A nanobody against a gamma-glutamylcyclotransferase AIG2-like protein

The target, a gamma-glutamylcyclotransferase AIG2-like domain-containing protein from Planctomycetaceae, possibly one domain of it: MAANNADLELLFVYGLLQPGHRFPAGAEPIQPDRVRGLLYDLGDYPAAIDIDIDLTESWFEGYLIAIPPEMFFDLDQYECVDEGLYRRIQTETESGKCAWVYEYLKALPYNATGPITKWPMAL

The starting nanobody: QVQLVETGGGLVQPGGSLRLSCTASGFSFSTLASTWYRQAPGKQRELVAVIYSKRDSTNYTDSVRGRFTISRDNTKNMVYLQMNSLKPEDTAVYYCNVFFNESWGQGTQVTVSS

Modelled complex:
Amino acid sequence: MAANNADLELLFVYGLLQPGHRFPAGAEPIQPDRVRGLLYDLGDYPAAIDIDIDLTESWFEGYLIAIPPEMFFDLDQYECVDEGLYRRIQTETESGKCAWVYEYLKALPYNATGPITKWPMAL
Amino acid sequence: QVQLVETGGGLVQPGGSLRLSCTASGFSFSTLASTWYRQAPGKQRELVAVIYSKRDSTNYTDSVRGRFTISRDNTKNMVYLQMNSLKPEDTAVYYCNVFFNESWGQGTQVTVSS
């Protein structure tokens, strides 16, 4: 969208919301980046846990996007925030950007694979 | 499964108006943001308008702002695009969609020609 960039928020996406997947209409792609935390592959989507925890020295890859603030209502619904599947928190990315990110809150299923550095895994 | 049907396209003179309609099965427009896209021959599909589920807040691409209006009727489960002051560069196939849905309807052709 040739959108007005005033009042946009930064969101770090690492799963289905990335460019090339289910990228949200009205979002603007900014750049690849990394966030401190652990990323797991659950099959149909990934889960990121332990985001920005002091003892976690692992980074995982994703993408920074800019979105209008009202989109968070739709995104939180998609991520089932009210059901406690994900929560939305702020973190600092490796490139120094302050961005929102969705952190997985449920126990990892036994068939989760990881940690991985990027979802989906190439090849 | 979400199925989307676009109607209301046609041939119109520059300066004219059209109203497009979008119906869906397997989905309620009240639960997620809805969109209109368009695709002109030889061009990529581009976002035209969005209506968010919160407070029916709307946004538009710059080339249509002030001329087009997206709206929603939750009682009829329909989304609309009112297109006024049409220009030849608005000629395209128009598609509706909802957030996170990767399937597309057949679209509806809008042709603006003298």

The site combined a helical stretch of the target (E70, M71, F73, D74, L75, Q77, Y78) with neighbouring loop residues, including M1, L17, H21, R22, P24, A25 and P68. The nanobody's CDR1 and CDR2 lay mainly along the helix, CDR3 bridged helix and loops, and its framework reached the target's M1 and A25. Residues are numbered sequentially along each chain, without an antibody numbering scheme.

All structures and effects on binding were computed, and none was measured. Each variant carried one swap in the nanobody and was compared with the parent, the best design up to that point.

1. K54Y changed a CDR2 lysine that lay against the target's F73. With this swap, the complex was predicted to be more tightly bound. The tyrosine kept that contact and also reached the target's E70, and its ring probably offered F73 a broader, less mobile surface than lysine had. This variant became the parent.

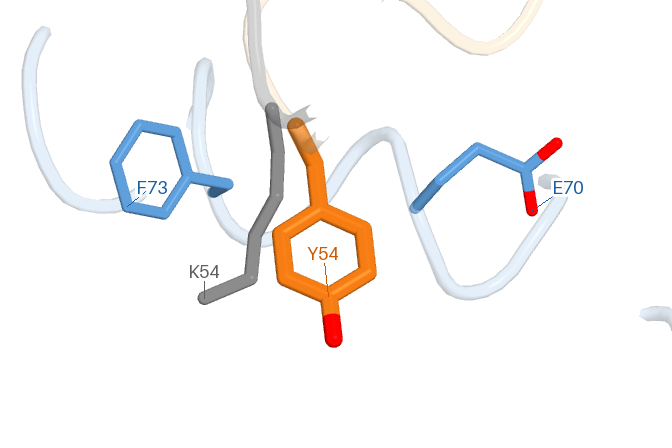
K54Y beside the target's E70 and F73, with the old side chain gray, the new one orange and target residues blue. Dashes in these pictures mark polar contacts in a single prediction; a bond that most other predictions lack is treated as absent in the text.

2. S53L replaced a CDR2 serine that touched the target's F73 and hydrogen-bonded to D74 through both backbone and side chain. The modelled hold on the target became far looser, and the binder could not be placed reliably. Leucine has no hydroxyl to offer the carboxylate, and its bulk may also have crowded the helix.

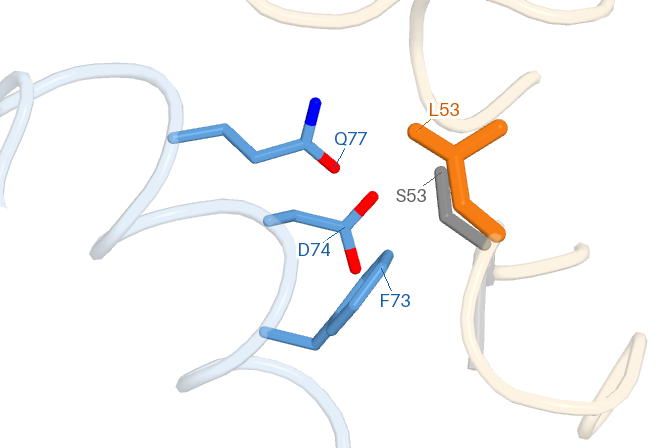
S53L near the target's F73, D74 and Q77.

3. Y52E altered the CDR2 tyrosine resting on the target's P68, E70 and M71. The variant was predicted to be a weaker binder than its parent. No dependable pose emerged. The swap removed a broad ring and put negative charge near the target's acidic E70 and D74, and either could have contributed.

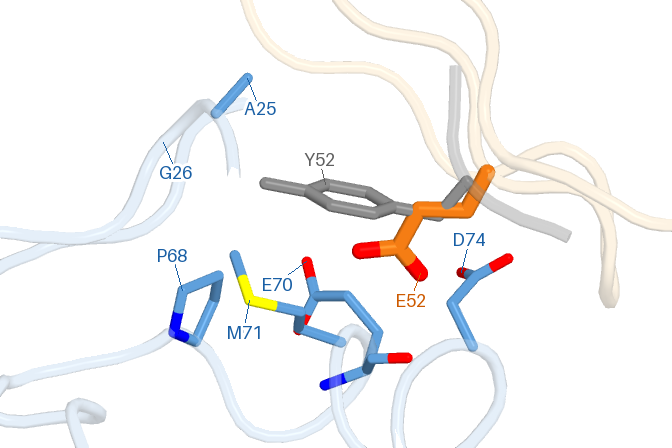
Y52E superposed on the parent's pose, near the target's P68, E70, M71 and D74.

4. E102M exchanged a CDR3 glutamate that leaned on the target's R22 and formed a salt bridge with it. The predicted association held about steady. Methionine lay against the target's H21 and R22, so nonpolar contact may have made up for the charge pair, or the pair may have been worth little. The parent was kept.

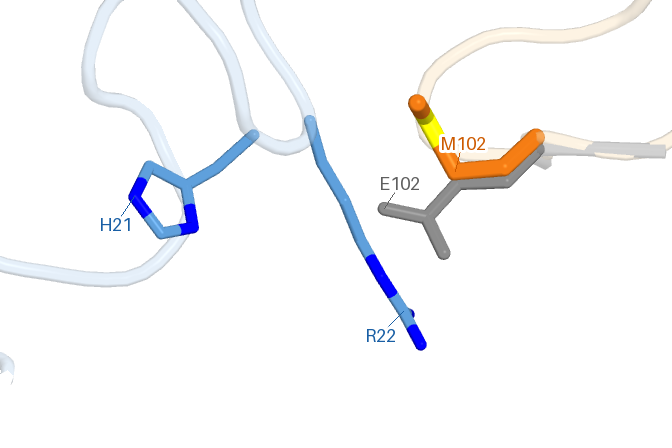
E102M beside the target's H21 and R22.

5. A33G removed the methyl group from a CDR1 residue whose backbone hydrogen-bonded to the target's D74. The modelled complex was more tightly bound. The bond survived, the binder's L32 gained contact with D74, and its F100 reached the target's M71 and D74, while its Y54 and S57 let go of the target's E70. Glycine's small size or flexibility probably let CDR1 and CDR3 settle closer to the helix. This variant became the parent.

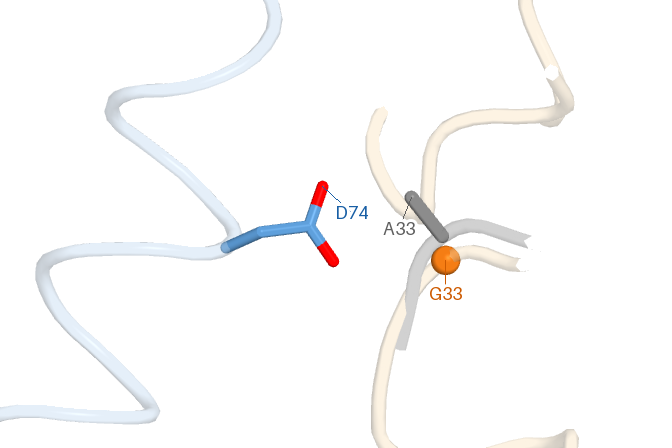
A33G next to the target's D74.

6. E102D shortened the CDR3 glutamate, which now touched the target's H21 as well as pairing with R22. The predicted hold was neither appreciably tighter nor looser. Aspartate kept the salt bridge and gave up H21. Together with the methionine result, this suggested a position tolerant of changes in length and charge. The parent was kept.

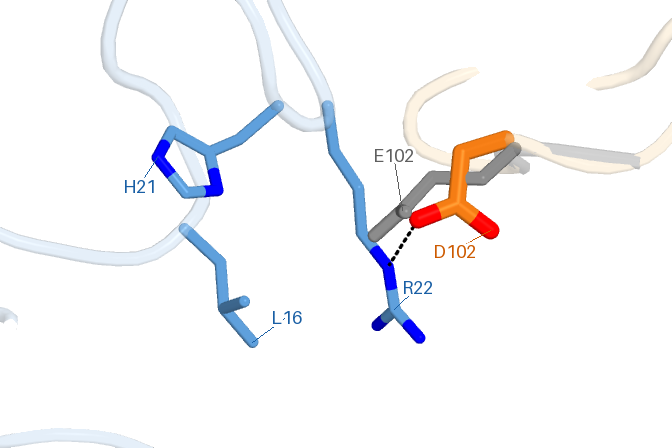
E102D near the target's L16, H21 and R22.

7. L32Q put a polar amide in place of the CDR1 leucine lying against the target's D74. This variant was predicted to bind much more weakly than its parent. Glutamine only grazed D74, the binder's T31 lost its backbone hydrogen bond to the target's Q77, and its F100 lost the target's M71. These wider losses suggested that leucine helped hold the binding loops in shape.

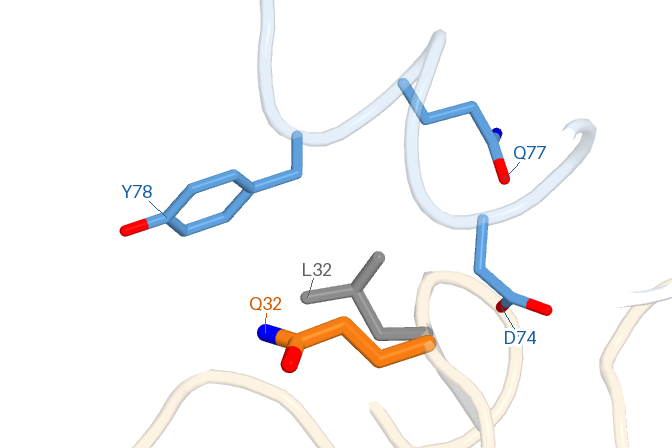
L32Q near the target's D74, Q77 and Y78.

8. F100N changed the CDR3 phenylalanine nestled among the target's L17, P24, M71, D74, L75 and Y78. The predicted association deteriorated sharply, with no trustworthy placement of the binder. Those surroundings were largely hydrophobic, and a small polar amide probably could neither fill the space nor recover the cost of leaving water.

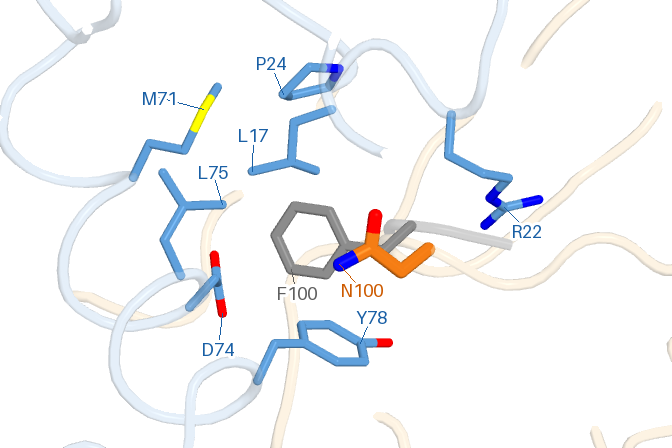
F100N among the target's L17, P24, M71, D74, L75 and Y78.

9. Y52R introduced a positive charge where the CDR2 tyrosine met the target's P68, E70 and M71. The complex was predicted to be far more loosely bound. The binder adopted a different pose, in which arginine hydrogen-bonded to the target's Q77 backbone, touched C80 and formed a salt bridge with D82. Those new contacts apparently could not replace the original fit, so a nearby acidic residue was not enough to make arginine suitable.

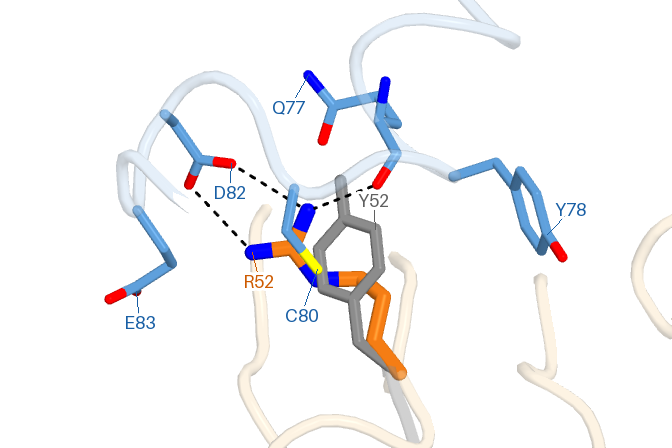
Y52R with the parent superposed on the variant, near the target's Q77, C80 and D82.

10. N59Y enlarged a CDR2 asparagine that touched the target's M1. The computed hold became much looser. Tyrosine found no lasting contact with the target, and the binder's E102 lost the target's H21. The ring may not have fitted beside the target's N terminus, but these small contact changes did not explain so large a drop.

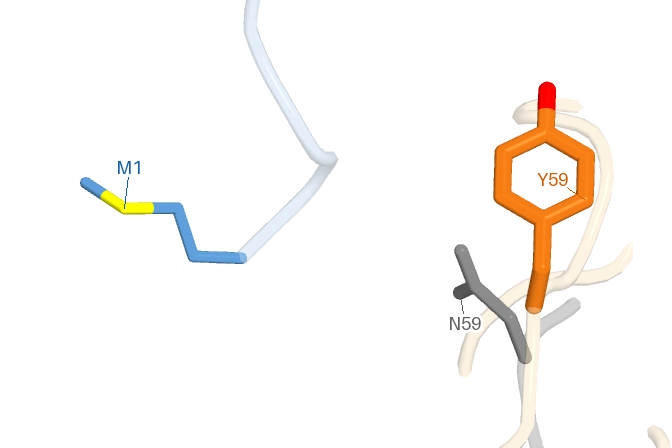
N59Y near the target's M1.

11. Y52N placed a short, neutral amide at the CDR2 position covering the target's P68, E70 and M71. The variant was expected to be a much weaker binder, and its pose remained uncertain. Since asparagine carries no charge, the lost ring now looked like the common cause at this position.

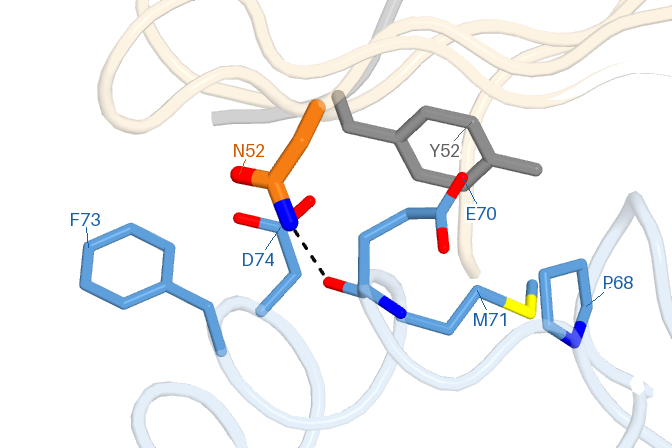
Y52N near the target's P68, E70, M71 and D74.

12. S53H replaced the CDR2 serine that touched the target's F73 and bonded twice to D74. The modelled association deteriorated greatly, and no reliable pose was found. Histidine can donate a hydrogen bond, yet it fared like leucine, which suggested that serine's small size and short reach mattered.

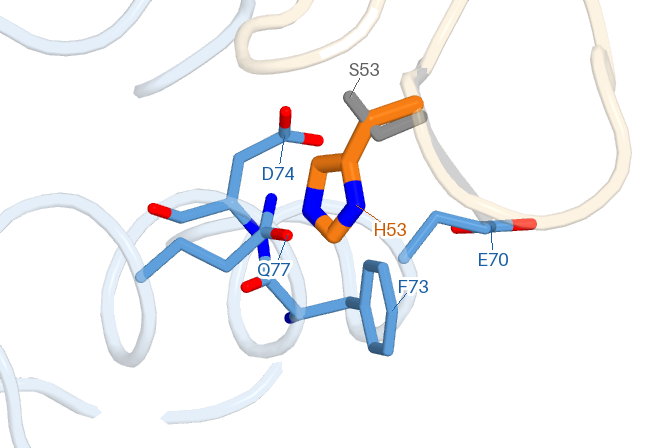
S53H superposed on the parent's pose, near the target's E70, F73, D74 and Q77.

13. Y52L offered an aliphatic side chain in place of the CDR2 ring on the target's P68, E70 and M71. The predicted complex was much more loosely bound. Leucine kept E70 and M71 but missed P68. The binder's Y54 regained E70, while its S53, F100 and E102 lost the target's F73, M71 and H21, respectively. Hydrophobicity alone apparently could not replace tyrosine's size and flat shape.

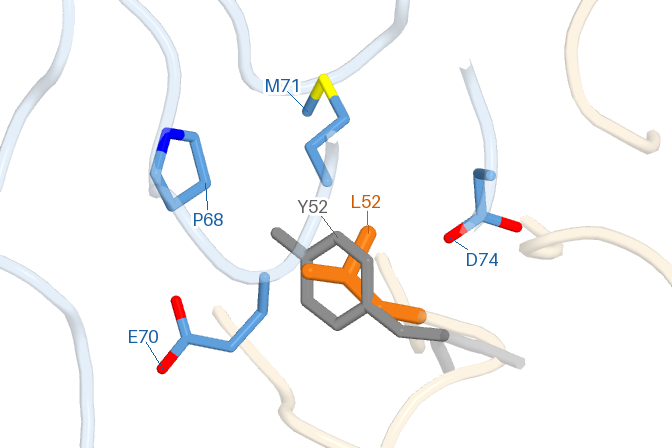
Y52L beside the target's P68, E70, M71 and D74.

14. L32H put an imidazole ring where the CDR1 leucine met the target's D74. The predicted hold became looser, though by less than with glutamine. Histidine made only marginal contact with D74, and the binder's E102 lost the target's H21. Both polar replacements had drawn away from D74, suggesting that leucine's nonpolar shape fitted better despite the neighbouring charge.

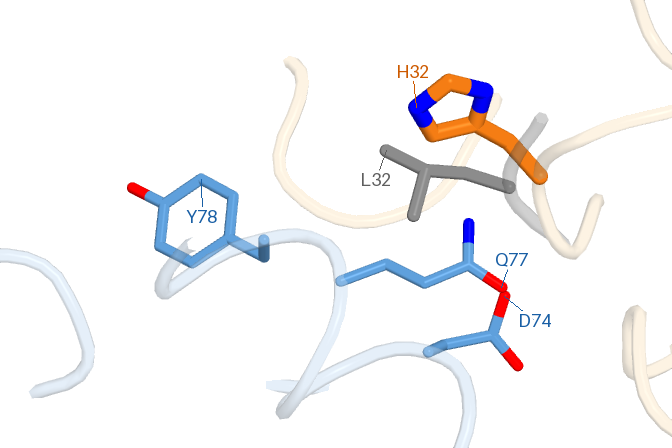
L32H near the target's D74, Q77 and Y78.

15. V50L added one carbon to a CDR2 valine that touched the target's M1. The variant was predicted to be a stronger binder than its parent. Leucine kept M1 and extended to the target's A25, probably filling spare room over this nonpolar patch. This variant became the parent.

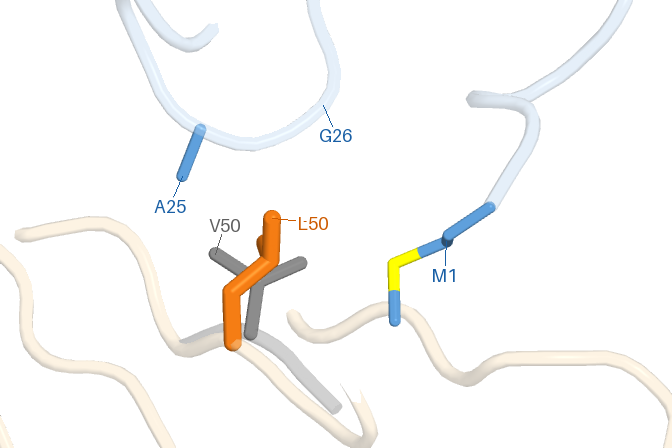
V50L beside the target's M1, A25 and G26.

16. F100P substituted proline for the CDR3 ring that contacted the target's L17, P24, M71, D74, L75 and Y78. The computed association deteriorated steeply. Proline retained only L17, P24 and Y78, although the binder's F99 picked up the target's P24 and L75. That help apparently could not make up for the missing bulk, and proline may also have constrained the loop.

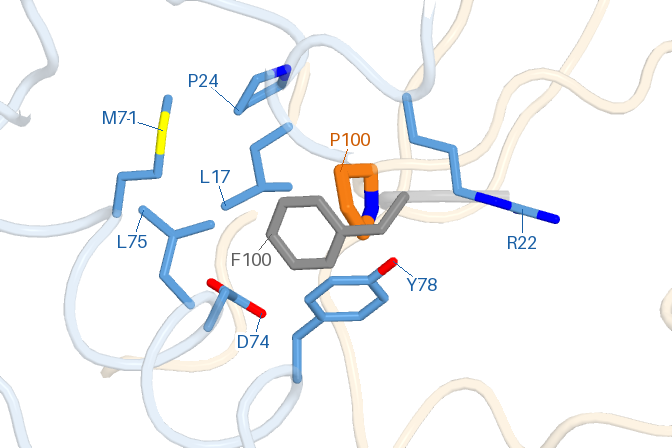
F100P among the target's L17, P24, M71, D74, L75 and Y78.

17. Y52A cut the CDR2 tyrosine, which in this parent rested on the target's E70 and M71, down to a methyl group. The complex was predicted to be far more loosely bound, and the binder had no well-defined position. This fitted the earlier inference that the site needed the broad ring.

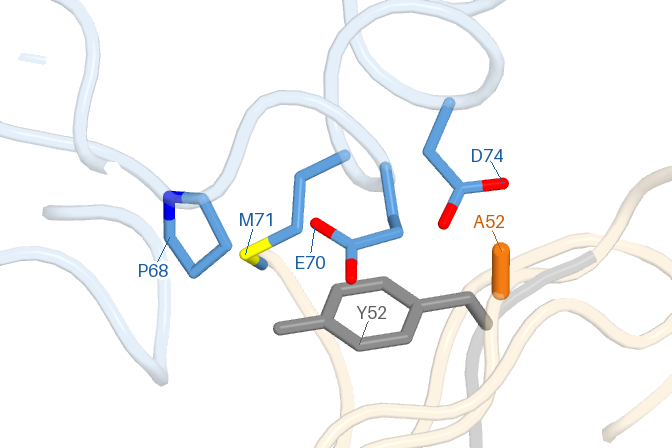
Y52A near the target's P68, E70, M71 and D74.

18. F99G removed the CDR3 side chain that spanned the target's A25, M71 and D74. The modelled hold became far looser, without a dependable pose. The swap probably emptied the space between the target's loop and helix, and glycine may also have made CDR3 floppier.

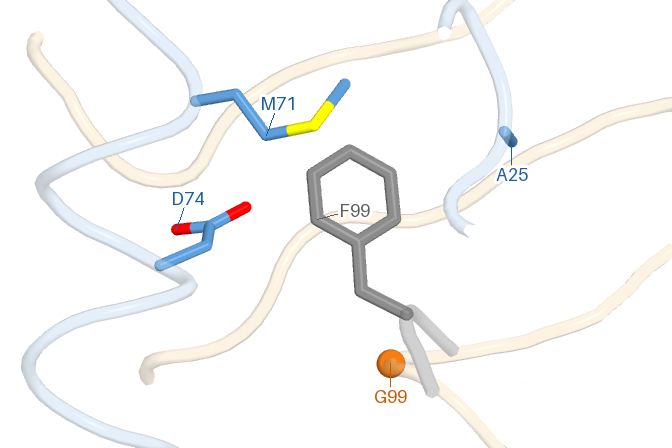
F99G near the target's A25, M71 and D74.

19. F100Y added a hydroxyl to the CDR3 ring surrounded by the target's L17, P24, M71, D74, L75 and Y78. The variant was predicted to bind much more weakly than its parent, and could not be placed with confidence. The hydroxyl probably lacked room or a bonding partner. With smaller residues also disfavored, the pocket seemed closely matched to phenylalanine.

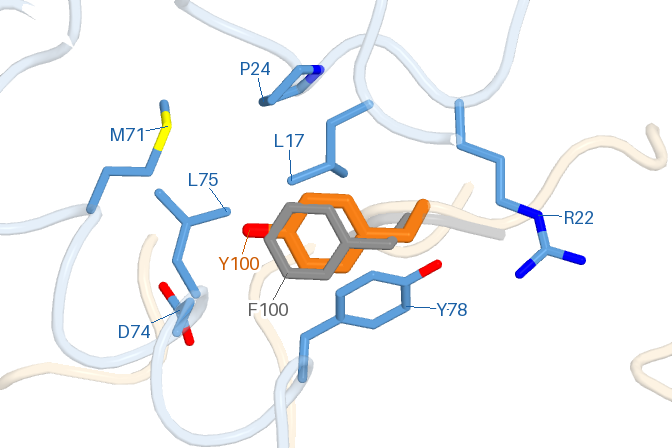
F100Y among the target's L17, P24, M71, D74, L75 and Y78.

The best design came from variant 15 and carried K54Y, A33G and V50L. It was predicted to bind far better than the starting nanobody, with a confidently modelled interface.

Its sequence: QVQLVETGGGLVQPGGSLRLSCTASGFSFSTLGSTWYRQAPGKQRELVALIYSYRDSTNYTDSVRGRFTISRDNTKNMVYLQMNSLKPEDTAVYYCNVFFNESWGQGTQVTVSS

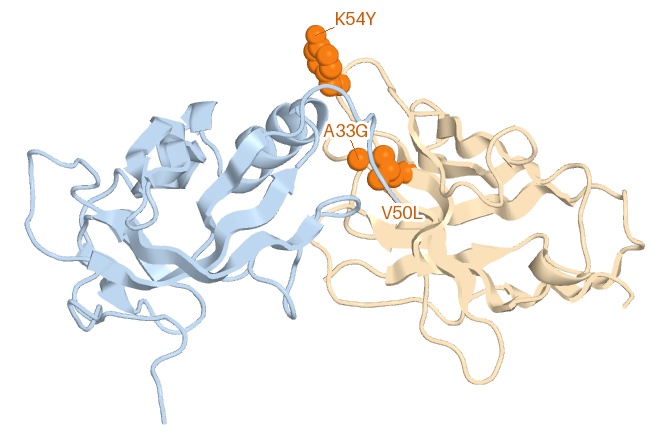
The whole final complex, with the target pale blue, the binder pale orange and the side chains that differ from the start as orange spheres.

For this target, the predictions favored an aromatic core: the binder's F100 in the hydrophobic pocket around the target's L17, P24, L75 and Y78, its F99 across A25 and M71, and its Y52 over E70 and M71. Near the target's D74, they favored small binder residues that hydrogen-bond to it, G33 and S53, with nonpolar L32 alongside. At the edges, they preferred tyrosine at binder position 54 against the target's F73, and leucine at 50 over the target's M1 and A25. Binder position 102 accepted glutamate, aspartate or methionine, so its salt bridge appeared optional.

The predictions argued against removing any of the three core rings, adding a hydroxyl at binder position 100, enlarging 53, making 32 polar or placing tyrosine at 59. Overall, they favored a close fit of shape over added charge pairs.